Researcher: The target is an HTH domain-containing protein from Lachnospiraceae: MLGGITPKANKKERAKQLIYELAETNSVVKSEDIVNLAEEKGISKRTLENAKKELGIKGKRIGESWYWKLDEIVKP

The starting nanobody, numbered sequentially, is: QVQLVESGGGLVQAGGSLRLSCAASGFTSRNAPAAWYRQAPGKEREWVAAIVGADDSTKYADSVKGRFTISRDNAKNTVYLQMNSLKPEDTAVYYCYVYRYRDYWGQGTQVTVSA

In silico complex, binder last:
Amino acid sequence: MLGGITPKANKKERAKQLIYELAETNSVVKSEDIVNLAEEKGISKRTLENAKKELGIKGKRIGESWYWKLDEIVKP
Amino acid sequence: QVQLVESGGGLVQAGGSLRLSCAASGFTSRNAPAAWYRQAPGKEREWVAAIVGADDSTKYADSVKGRFTISRDNAKNTVYLQMNSLKPEDTAVYYCYVYRYRDYWGQGTQVTVSA
């Protein structure tokens, strides 16, 4: 098995890619769901939060739950 | 003119059913997060149900689970709340909410459930 990826550069980029993929079909995603999904993919909560901040993602409360607003993200 | 308009409220006997509608005009509510809230006299507004995401995932307050169903018809730009097995404690003004770049609220529709 060959891997040629530097771990440091890859962690935040992997988190951003996850967020972009979710944004393709969702205008909002429940905060705990994206955290759980990231964890399943080996992305720590801290790395995910750093990506959230870098992308300018804001929270929104709908009903009893907090959501990440994905509808304003500028994709590369 | 941008607005949400609720309809379908009224007086109904306990055990009865009502279907609330929330028609959006001036913007599309397609795939937008939507919810119903209610406020009884002298109480704070409380969340009732939400429909979120492109897959129309739904969630309900415990007090209405199994009795109420939120849904939408994107062709009519309308969100619904089917209320079954109504109880006097469901008496409230029901408000529609949609998020689409900003918050949209309806004017409210009165539901009164008599014993």

Modeller: Every structure here, and every gain, loss or tie, is computed rather than measured.

Researcher: If P33A+Y99F were built, would it outbind the starting design?

Modeller: The prediction says yes. The start has no reliable placement on the target, whereas here A33's backbone hydrogen-bonds to target S27, and F99 rests against target V28, K60 and K69. Replacing proline frees a backbone NH, and phenylalanine suits valine and lysine's nonpolar stem, so either edit could help. This becomes the template.

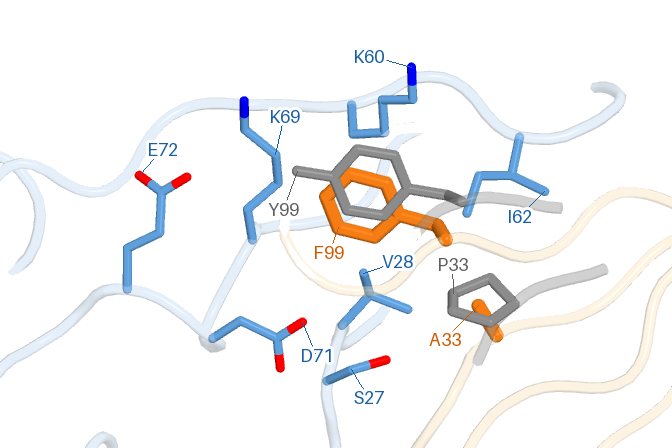
P33A+Y99F near target S27, V28, K60 and K69, with old side chains gray, new ones orange and target residues blue. Throughout, dashed lines are the polar contacts of just the one model drawn; the description keeps to bonds found in a majority of the models.

Researcher: True or false: D55G favors binding over the template.

Modeller: True, as modelled, so it carries forward. Neither residue at this CDR2 position holds a steady target contact, but neighboring A54 gains a backbone hydrogen bond with target T25. Glycine's flexibility may let the loop settle.

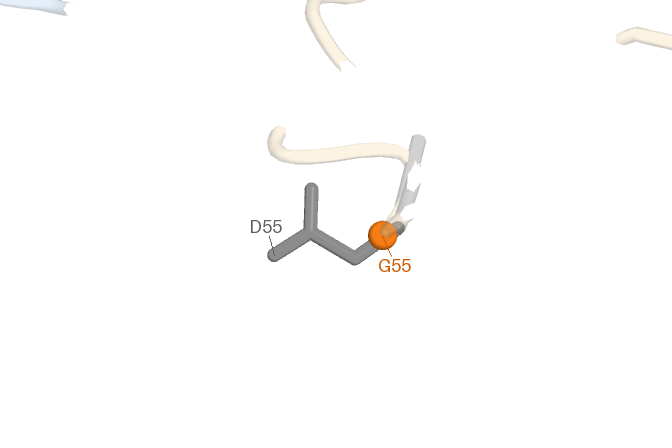
D55G, with no target residue close enough to draw.

Researcher: After N31S+V52A, is binding more or less avid?

Modeller: More avid, by prediction, and both edits stay. In CDR1, S31 pairs backbones with target T25 and S27, where N31 pairs only with S27. A52 touches target Y67, as valine does. Although A54 leaves T25, binder R30 gains a hydrogen bond to target A23's backbone and a salt bridge with target D71. Smaller side chains may allow closer seating.

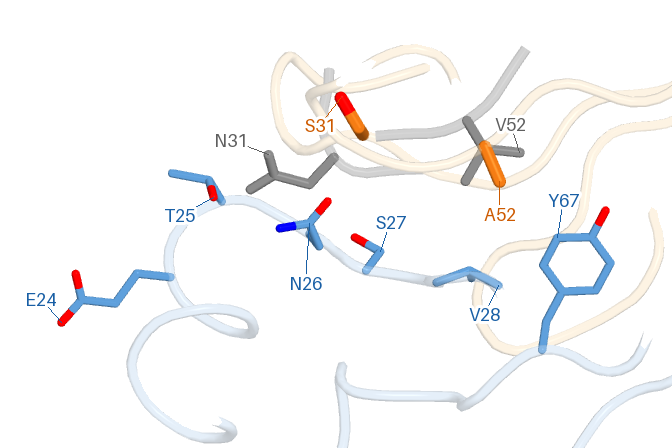
N31S+V52A near target T25, S27 and Y67.

Researcher: Would switching to R30P+R100Y improve our hit?

Modeller: No, a large predicted setback. Both arginines form salt bridges with target D71, and their neutral replacements only graze the target. R30's hydrogen bonds to the target A23 and N26 backbones also vanish, as does R100's to target S27.

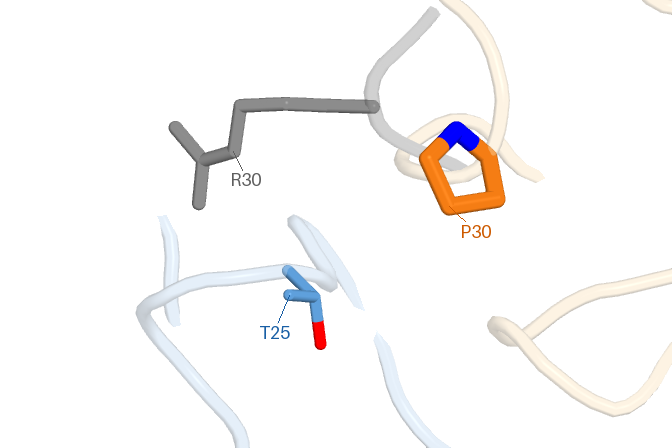
R30P near target T25, with the old binder laid onto the new pose.

Researcher: Would S31R+Y97H beat the template?

Modeller: Probably not; it is expected to fall far short, with no dependable docking. In the template, S31 pairs with the target backbone and Y97 leans on target I62. The more polar histidine may cover isoleucine poorly, but the edits aren't separated.

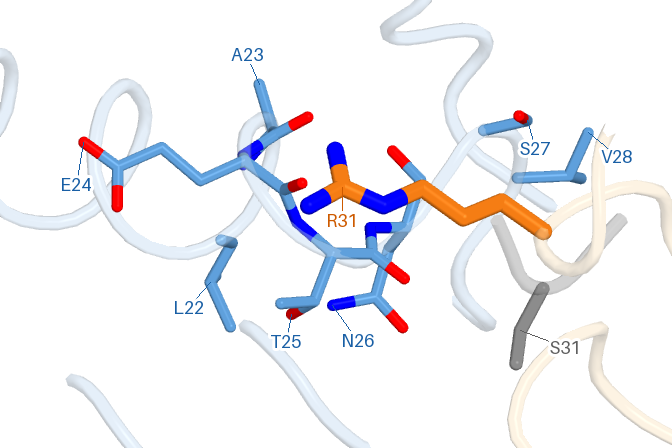
S31R near target T25 and S27, laid onto the template's pose.

Researcher: True or false: R30N+A33I favors binding.

Modeller: False; predicted binding drops sharply and the placement becomes uncertain. Asparagine lacks the reach and charge R30 offers target D71, and branched isoleucine may not fit where A33 meets target V28.

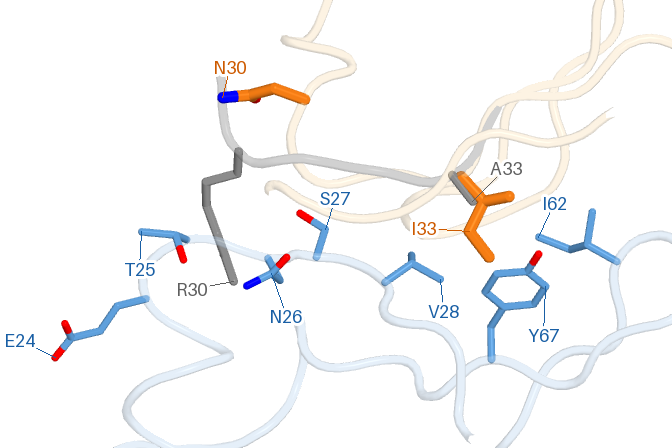
R30N+A33I near target N26 and V28, laid onto the template's pose.

Researcher: Does R30N+G53M bind more or less avidly?

Modeller: Much less, the prediction suggests. Neither new residue keeps a steady contact, so R30's bonds disappear along with G53's backbone pairing to target V28. That pairing may need glycine's compactness.

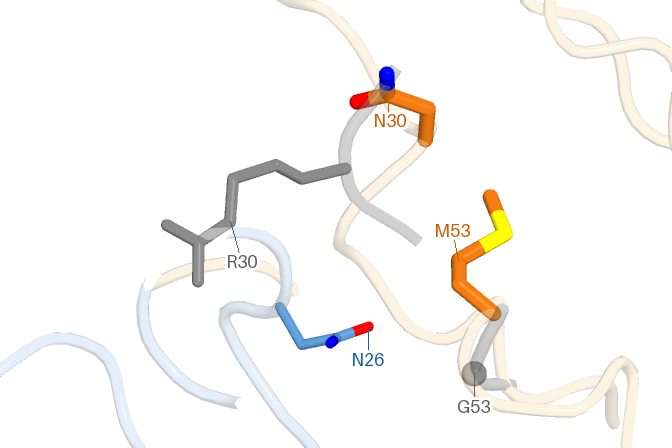
R30N+G53M near target N26, with the old binder laid onto the new pose.

Researcher: Would A32F+S57D+F99E be an upgrade?

Modeller: No, a severe computed setback, without a trustworthy pose. F32 adds bulk where alanine skims target S27 and V28. Aspartate replaces S57, which hydrogen-bonds to target K30 and D33, and might repel the latter. E99 removes the ring lying on target V28, K60 and K69. Any of these could be responsible.

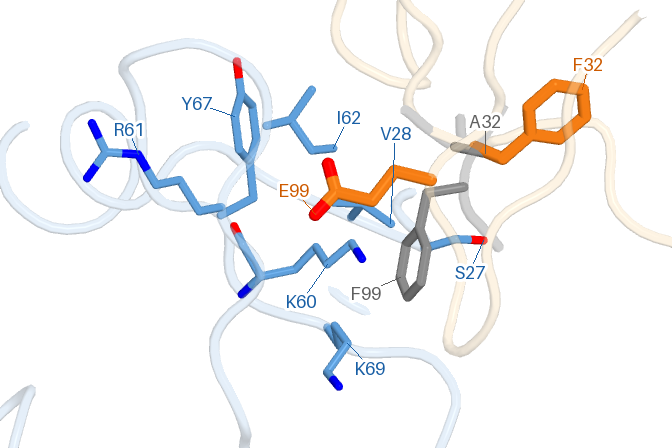
A32F+F99E near target S27, V28, K60 and K69, laid onto the template's pose.

Researcher: Would a mutant with S31R+Y101R outdo the template?

Modeller: Probably not; they are predicted about even, so the template stays. R31 keeps the backbone pairing with target S27 but loses T25. In CDR3, R101 forms a salt bridge with target D71, where tyrosine lies against D71 and E72. Gain and loss may cancel, and arginine at 31 is evidently tolerable in some settings.

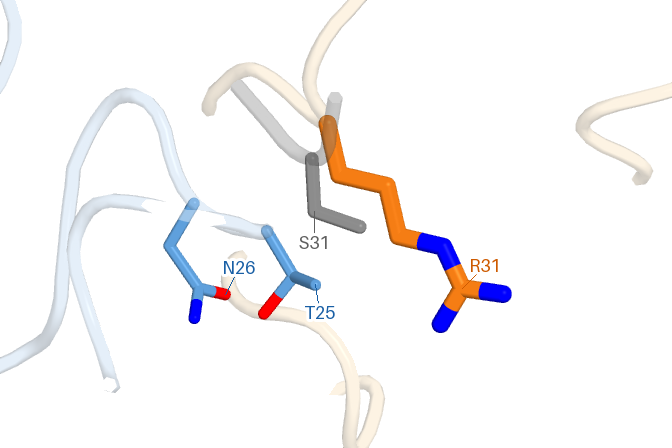
S31R near target T25 and N26.

Researcher: True or false: T58Y+R100T+Y101G favors binding.

Modeller: True in the prediction, making this the template. Position 58 only brushes target K30 either way. T100 and G101 touch the target lightly, giving up R100's salt bridge with target D71 and Y101's packing. Binder R30 loses its D71 salt bridge too, but now nestles against target E24, N26 and S27. Trimming CDR3 may let CDR1 seat better.

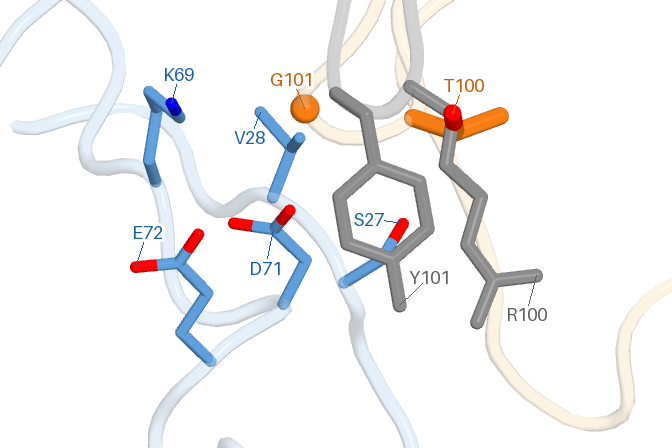
R100T+Y101G near target S27, V28, K69 and D71.

Researcher: After S31N+T100Y, is binding stronger or weaker?

Modeller: Weaker, as computed. N31 keeps the backbone pairing and adds a hydrogen bond to target T25, while Y100 presses on target S27. However, binder A33 leaves target Y67, and binder K59 loses its salt bridge with target E64. The larger residues may tilt the nanobody.

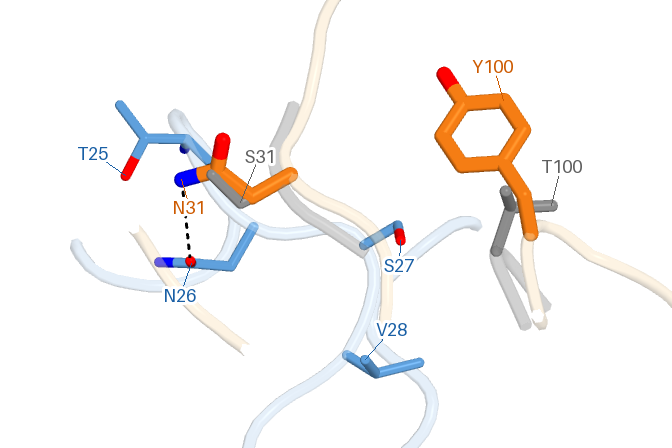
S31N+T100Y near target T25 and S27.

Researcher: Would swapping in S31Q+G101N improve things?

Modeller: No, the predicted setback is large. Q31 retains the backbone pairing, minus an extra bond to target S27, and N101 gains a hydrogen bond to target E72. But binder R30 loses contact with S27 and its bond to target D71's backbone. Disturbing R30 may outweigh the gain.

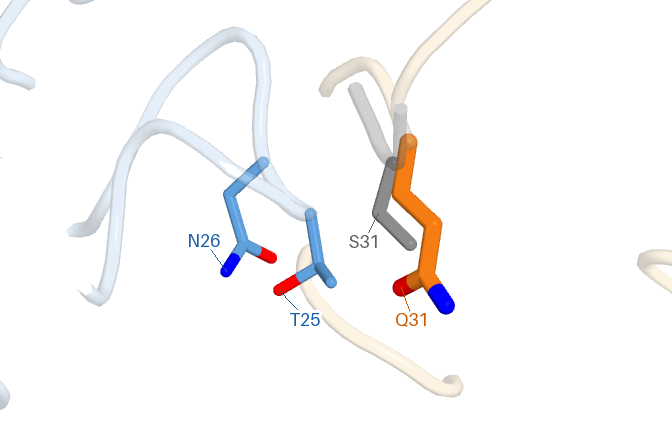
S31Q near target T25 and N26.

Researcher: If built, would A32R+G53S beat the template?

Modeller: Probably not; it is modelled as far weaker, with no settled placement. A32 and G53 only skim target S27 and N26 respectively, so lost contacts explain little. These positions may simply lack room.

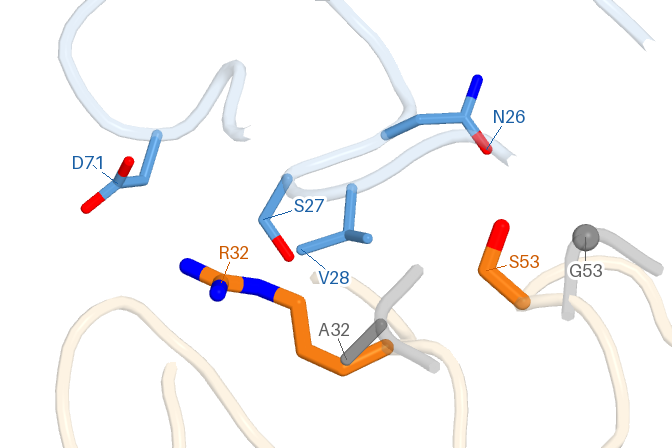
A32R+G53S near target N26 and S27, laid onto the template's pose.

Researcher: True or false: R30Y+S31L favors binding.

Modeller: False; the prediction strongly disfavors it. R30 hydrogen-bonds to the backbones of target A23, L70 and D71, whereas Y30 finds no steady contact. L31 loses serine's backbone pairing with target T25 and S27, so CDR1 largely lets go.

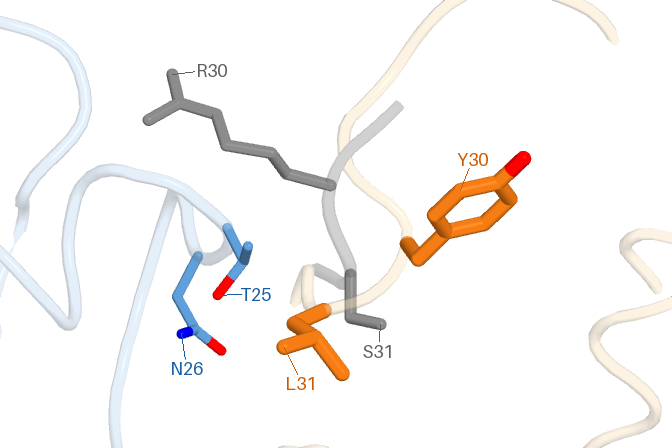
R30Y+S31L near target T25 and N26, with the old binder laid onto the new pose.

Researcher: Does T100W make binding more or less avid?

Modeller: Far less avid, by prediction. Threonine lightly touches target S27, V28 and D71; tryptophan just grazes S27, and binder R30 loses its packing against target E24, N26 and S27. This lone edit suggests that a bulky ring here unseats CDR1.

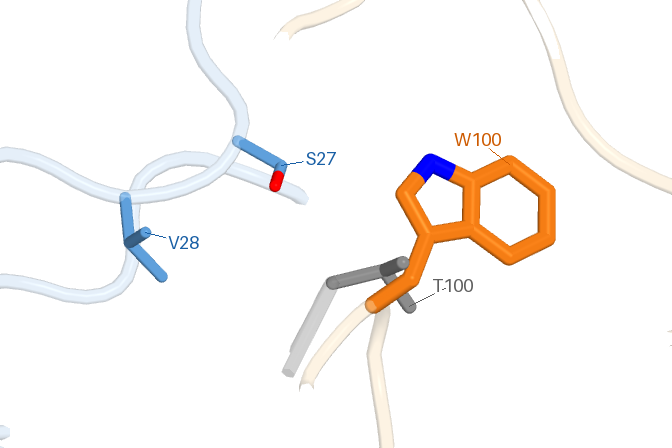
T100W near target S27 and V28.

Researcher: Would S57T+Y58W+D103T improve our hit?

Modeller: No, a major predicted setback, with the docking left uncertain. D103T removes the charge that bridges to target K60, S57T may hinder the hydrogen bond to target D33, and Y58W adds bulk near target K30. Their shares can't be separated.

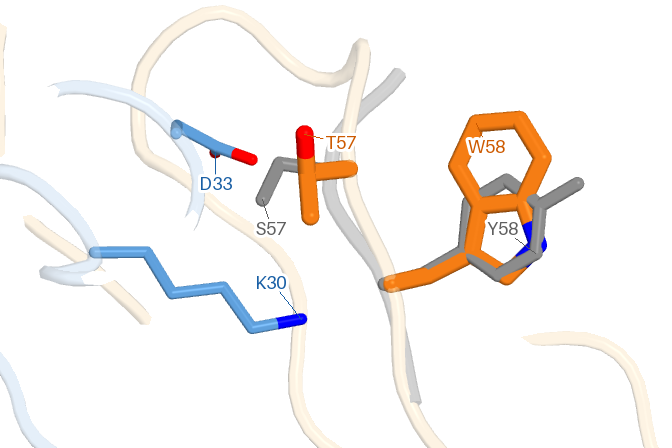
S57T+Y58W near target K30 and D33, laid onto the template's pose.

Researcher: Would R30Y+F99W beat the template?

Modeller: Probably not; it is expected to fall short. Compared with phenylalanine, W99 leaves target I62 but spreads onto target G59, Y67 and W68. Y30 again holds nothing steadily, and S31's backbone pairing with target T25 and S27 is lost. The broader ring seems unable to make up for CDR1, though F99W is untested alone.

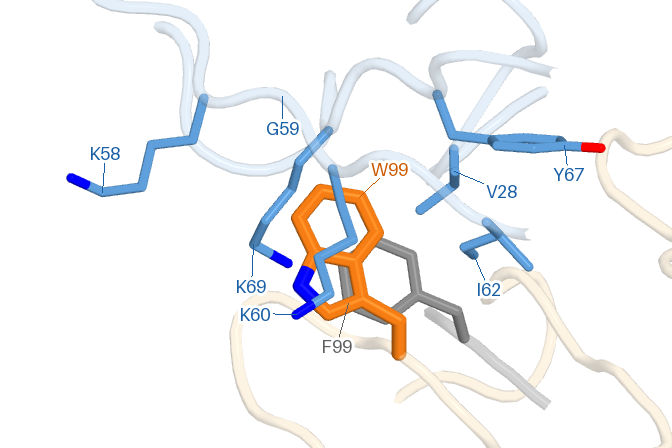
F99W near target V28, K60, Y67 and K69.

Researcher: Which design is best overall?

Modeller: The template carrying N31S+P33A+V52A+D55G+T58Y+Y99F+R100T+Y101G. It is predicted to bind far better than the start, with a confidently modelled interface: QVQLVESGGGLVQAGGSLRLSCAASGFTSRSAAAAWYRQAPGKEREWVAAIAGAGDSYKYADSVKGRFTISRDNAKNTVYLQMNSLKPEDTAVYYCYVFTGRDYWGQGTQVTVSA

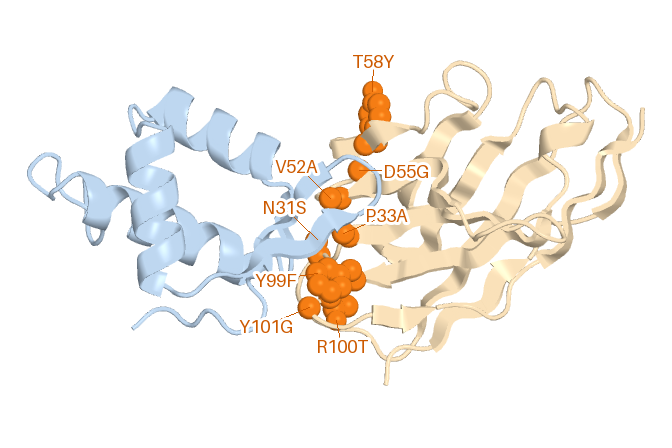
The final complex, target pale blue and binder pale orange, with side chains that differ from the start as orange spheres.

Researcher: What does this target want from a binder?

Modeller: The predictions favor a CDR1 that grips the target's backbone: arginine at 30 reaching target A23, L70 and D71, and a small serine at 31 pairing with target T25 and S27. They favor aromatic cover of nonpolar surface, with F99 on target V28, K60, I62 and K69, Y97 on I62, and framework W47 on target G63 and E64, alongside a small A33 against target Y67. Polar partners complete the interface: binder S57 with target D33, binder K59 with target E64, and binder D103 with target K60.

They favor keeping binder positions 32, 53, 55, 100 and 101 small, though most of that evidence comes from combined edits. Above all, they argue against replacing R30, putting a bulky ring at 100, or adding local contacts at the cost of CDR1's fit.